Biochemist: The target is a DUF2922 domain-containing protein from Bacillaceae, and the binder is an antibody Fv, numbered sequentially along each chain.

Target: MPYHIKVYVIGREQPIYESIRDDGDVNKAAKSIDGALTENKIVSFGVMKEDEVLVRSENVTHVEITETSKS

Starting design: VH: QVQLVQSGAEVKKPGASVKLSCKASGYTFTEFYIHWVRQAPGQSLEWLGWINPYKGTTQYSQKFQDRVTITRDTSARTSYMELSSLRSGDTAVYFCARLLDYNKSGALGYWGKGTLVTVSS VL: DIQMTQSPDSLAVSLGERATINCKSSQSIFNEIKGVDALAWYQQKPGQPPKVLIYWVSYRASGVPDRFSASGSGTDFTLTISSLQAADVAVYYCHQSEDDPWTFGQGTKVEIK

How does it sit?

Structural biologist: The heavy loops cover target T38 through S44. Light CDR-L1 reaches the helix around target S32 and the stretch from S44 to V47. All structures and binding effects here are model predictions, so experiments might disagree.

Biochemist: The first trial is light N31W+E32M, in CDR-L1. N31 has no steady contact, while E32 touches target K28 and A29 and hydrogen-bonds through its backbone to R21. Does the pair make the binder less effective?

Structural biologist: Yes, far less effective in the prediction. No reliable pose emerges, and neither substitution can be blamed individually.

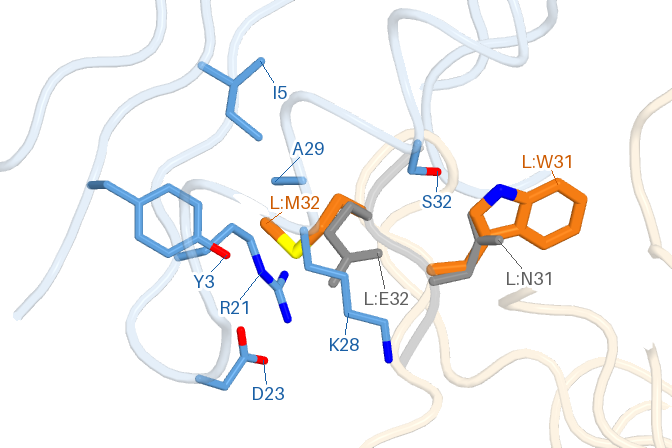
Light N31W+E32M near target R21, K28 and A29, with old side chains gray, new ones orange and target residues blue. Each close-up shows one of several predicted models, with close polar atoms joined by dashes; only those that persist from model to model count as bonds in the text.

Biochemist: Light I33 packs against target S32, I33 and F45. Light K34 hydrogen-bonds to target S44 and the G46 backbone, and forms a salt bridge with E52. Evaluate light I33V+K34A: better, worse or equivalent?

Structural biologist: A worse binder, as modelled. Valine still meets target I33 and F45, but the backbone bond from this position to G46 goes. Alanine only grazes G46, so the lost lysine bonds are a likely cause.

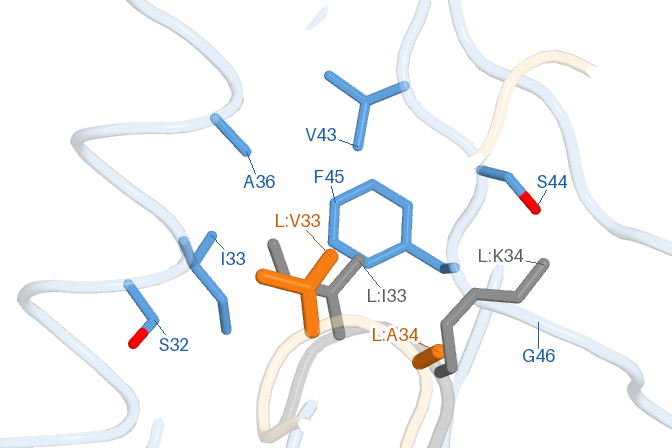
Light I33V+K34A beside target I33, S44, F45 and G46.

Biochemist: Should light K34A alone, removing that same lysine, go into affinity maturation?

Structural biologist: No, predicted binding falls sharply. The complex has no dependable pose, suggesting that the lysine's bonds anchor the loop.

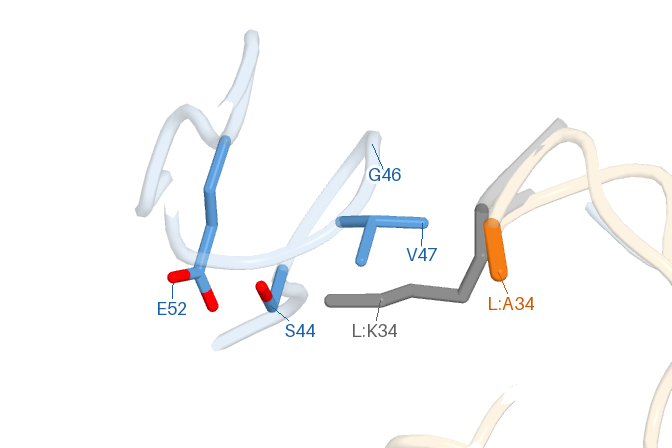
Light K34A with target S44, G46 and E52.

Biochemist: Light Y55, a framework residue, rests on target M48. Does Y55F help or hurt?

Structural biologist: Neither, by prediction, so the parent sequence stays. Phenylalanine makes no steady contact, while light W56 picks up target V47, perhaps compensating.

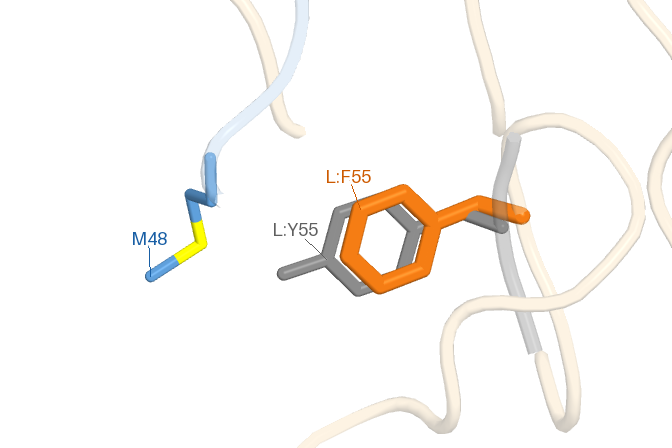
Light Y55F near target M48.

Biochemist: My colleague thinks light I33V alone, trimming the side chain against target S32, I33 and F45, weakens binding. Is that true?

Structural biologist: No, it is predicted to bind more strongly, and becomes the parent sequence. Valine keeps target I33, F45 and the backbone bond to G46. Light E32 gains a salt bridge with target R21, although light E98 loses one with K28. The smaller side chain may let the loop settle more comfortably.

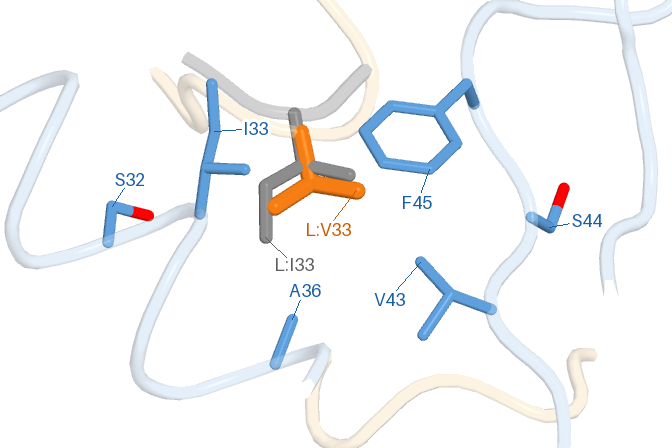
Light I33V against target S32, I33 and F45.

Biochemist: Besides its bonds to R21, light E32 now hydrogen-bonds to target Y3 and touches A29 and S32. Is E32Y an improvement?

Structural biologist: Yes, a predicted improvement, and it is carried forward. Tyrosine keeps the backbone bond to R21, lies against target G24, K28 and A29, and hydrogen-bonds to the D25 backbone. Covering the start of the helix apparently outweighs the lost salt bridge.

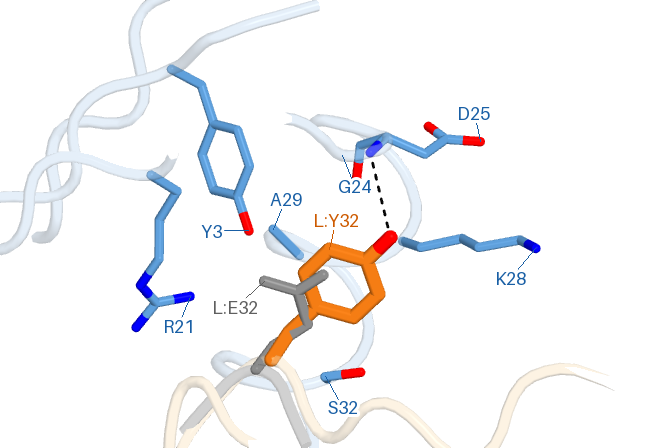
Light E32Y among target R21, D25, K28 and A29.

Biochemist: Light G35, also in CDR-L1, only brushes target R21. Does G35N make the binder less effective?

Structural biologist: No, more effective as computed, so it joins the parent sequence. Asparagine packs against R21, probably supplying contact that glycine, without a side chain, cannot.

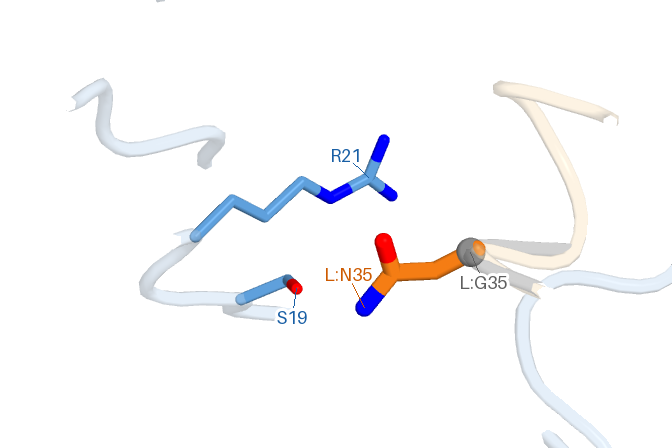
Light G35N beside target S19 and R21.

Biochemist: In this revised loop, light K34 still bonds to target S44, G46 and E52, and also touches V47. How does K34A rate here?

Structural biologist: A far worse binder in the model. Alanine scarcely reaches G46 and V47, and heavy-chain contacts with target N40 and I42 disappear too. The revised loop still seems to depend on the lysine.

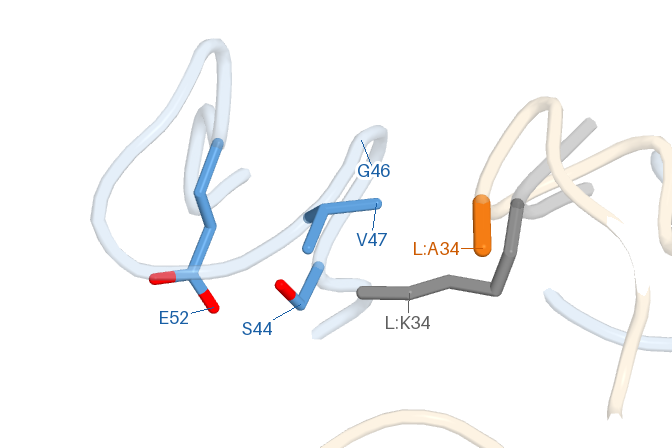
Light K34A near target S44, G46, V47 and E52.

Biochemist: Heavy T30, in CDR-H1, skims target K41. Should T30Q go into affinity maturation?

Structural biologist: It is optional, since predicted binding is about unchanged, and it is not adopted. Glutamine finds no lasting contact, as suits a peripheral position.

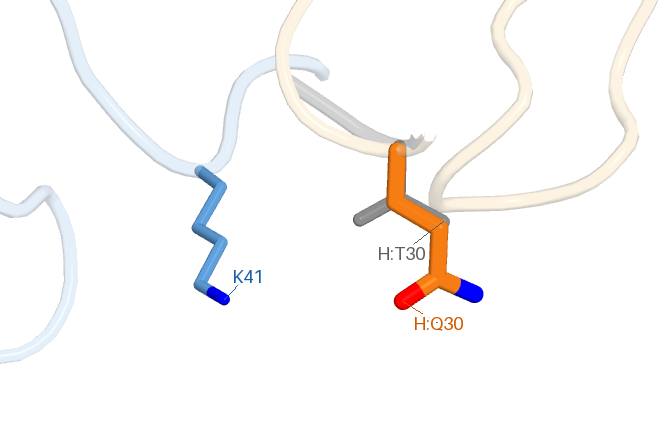
Heavy T30Q near target K41.

Biochemist: Its neighbor, heavy E31, packs against target I42. Does E31V help or hurt?

Structural biologist: It hurts predicted binding badly. Valine also packs against I42, so the contacts don't explain the drop.

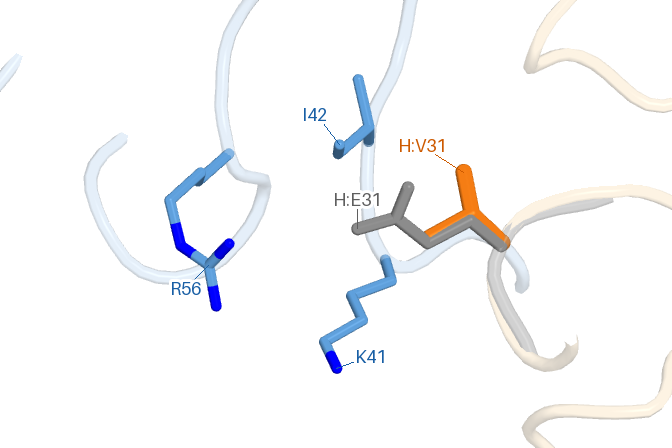
Heavy E31V with target K41, I42 and R56.

Biochemist: Light V33 sits against target S32, I33 and F45. My colleague expects V33N to bind more poorly. Your opinion?

Structural biologist: The prediction agrees, by a wide margin. Asparagine hydrogen-bonds to target S32 but loses F45, and light Y32 loses its backbone bond to R21. A polar amide probably suits this hydrophobic patch poorly.

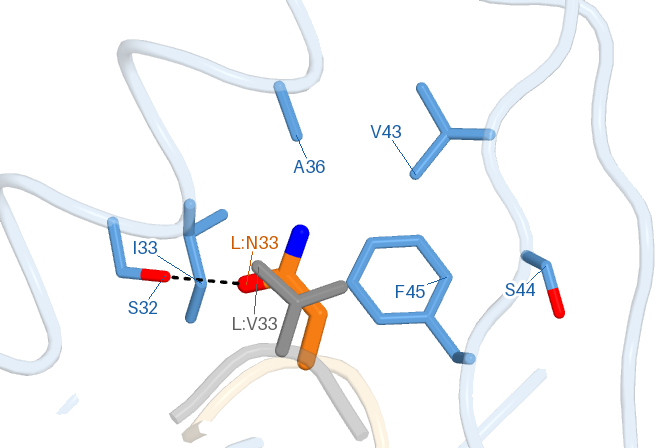
Light V33N facing target S32, I33 and F45.

Biochemist: Heavy K55, in CDR-H2, hydrogen-bonds to the target T38 backbone and leans on E39. Is K55N an improvement?

Structural biologist: No, a large predicted regression. Asparagine holds no steady contact, the pose shifts, and heavy-chain contacts with target E39, N40 and I42 are lost. Lysine's reach and charge probably suit the end of this helix.

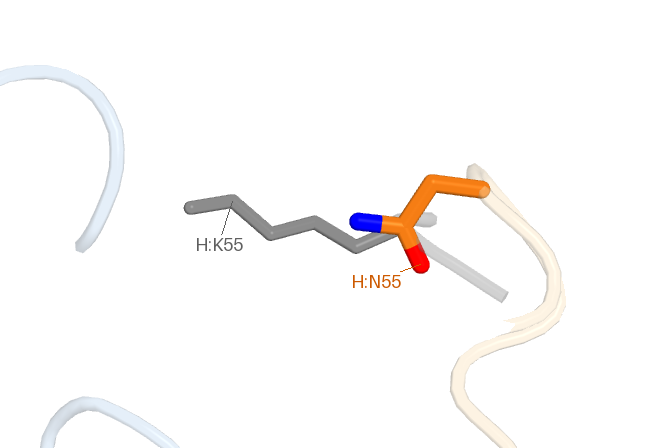
Heavy K55N, with the old binder laid onto the new pose and no target residue close enough to draw.

Biochemist: Heavy Y54 rests on target K41, and light Y32 covers Y3, G24, K28 and A29. Does heavy Y54H + light Y32W make the binder less effective?

Structural biologist: Yes, much less effective, as modelled. Histidine loses K41. Tryptophan moves onto target R21, D23, A29 and S32, giving up tyrosine's hydrogen bonds, and several heavy-chain contacts vanish. Either substitution could be responsible.

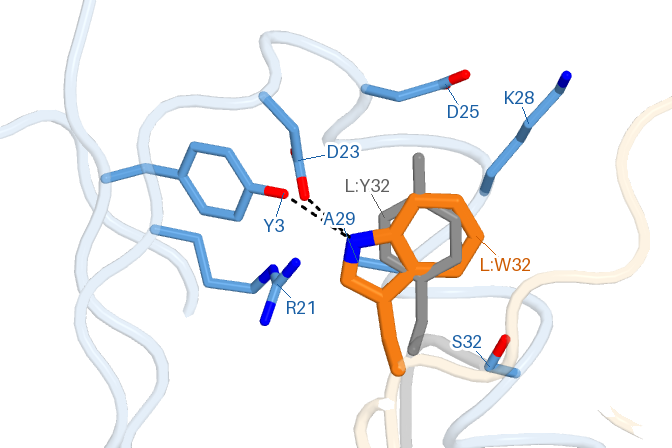
Light Y32W among target R21, D23, A29 and S32.

Biochemist: In the current parent sequence, neither heavy T57 in CDR-H2 nor light Y55 touches the target steadily. Evaluate heavy T57S + light Y55M.

Structural biologist: A better binder by prediction, and both are kept. Serine hydrogen-bonds to target E39, while methionine packs against M48, joined by light W56. A small hydroxyl suits the carboxylate and a flexible nonpolar chain suits M48, but their contributions can't be separated.

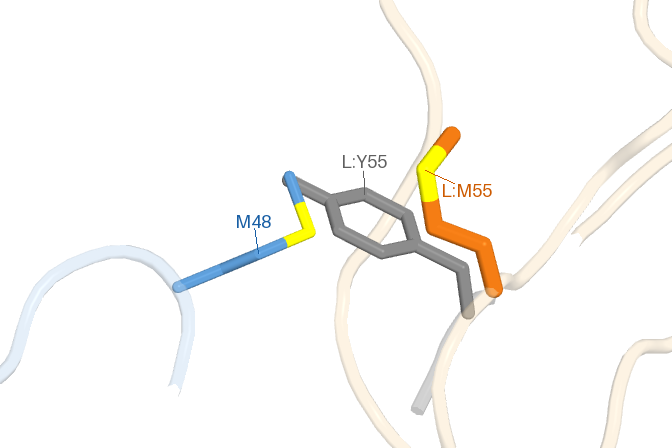
Light Y55M beside target M48.

Biochemist: Light N35 packs against target R21. Should the reversion N35G go into affinity maturation?

Structural biologist: No, it lowers predicted binding. Glycine again hardly meets R21, which supports the idea that the asparagine contact matters.

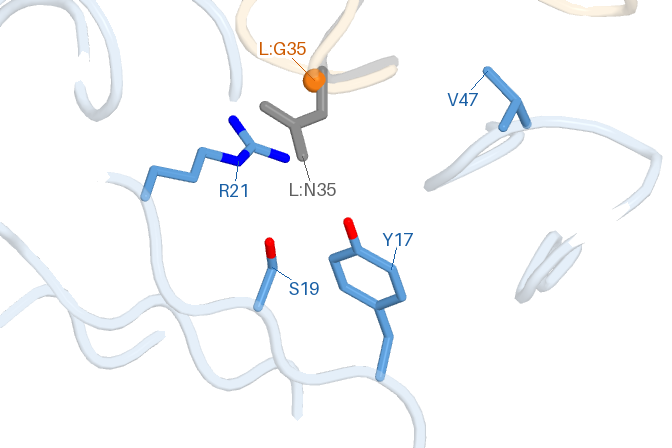
Light N35G near target Y17, S19 and R21.

Biochemist: Heavy Y33, in CDR-H1, hydrogen-bonds to target N40. Does Y33F help or hurt?

Structural biologist: Neither, as computed, so tyrosine stays. Phenylalanine packs against target E39, and heavy Y102 bonds to N40 through its backbone, possibly making up for the missing hydroxyl.

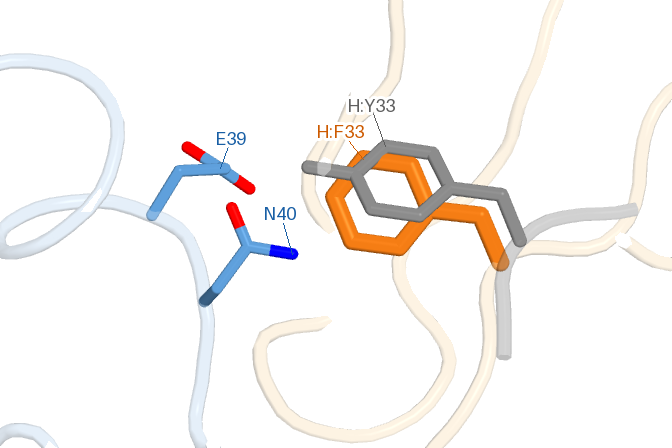
Heavy Y33F with target E39 and N40.

Biochemist: Heavy N103, in CDR-H3, packs against target V43 and S44 and hydrogen-bonds to the S44 backbone. Is my colleague right that N103G binds more poorly?

Structural biologist: Yes, far more poorly in the prediction. Glycine just grazes target N40 and I42. It probably costs the loop its hold on the strand, and may make it floppier.

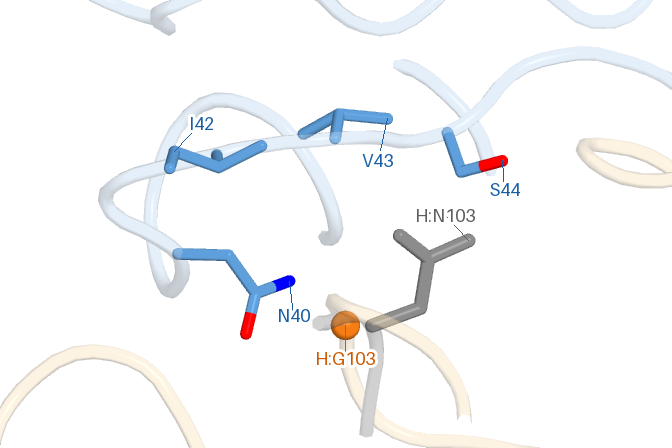
Heavy N103G beside target N40, I42, V43 and S44.

Biochemist: Which design is best overall?

Structural biologist: The one with heavy T57S and light E32Y+I33V+G35N+Y55M. Its predicted binding is far better than the starting design's, with a confidently modelled interface.

Final design: VH: QVQLVQSGAEVKKPGASVKLSCKASGYTFTEFYIHWVRQAPGQSLEWLGWINPYKGSTQYSQKFQDRVTITRDTSARTSYMELSSLRSGDTAVYFCARLLDYNKSGALGYWGKGTLVTVSS VL: DIQMTQSPDSLAVSLGERATINCKSSQSIFNYVKNVDALAWYQQKPGQPPKVLIMWVSYRASGVPDRFSASGSGTDFTLTISSLQAADVAVYYCHQSEDDPWTFGQGTKVEIK

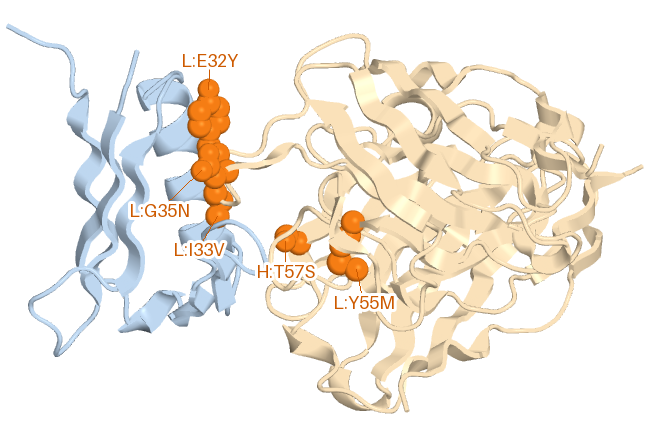
The final complex, with the target pale blue, the binder pale orange and the changed side chains as orange spheres.

Biochemist: So what does this target want from a binder?

Structural biologist: In the light chain, the predictions favor tyrosine at 32 against the helix, a small hydrophobic valine at 33 against target I33 and F45, lysine at 34 bonding to S44, G46 and E52, and asparagine at 35 on R21.

In the heavy chain, they favor lysine at 55 reaching target T38, asparagine at 103 bonding to the S44 backbone, and glutamate over valine at 31. Heavy S57 and light M55, meeting target E39 and M48, are favored as a pair. Heavy 30 tolerates glutamine, and heavy 33 phenylalanine.

They argue against shortening either lysine, putting glycine at light 35 or heavy 103, and placing a polar amide at light 33. Tryptophan at light 31 or 32 also fares poorly, though each appears only alongside another substitution.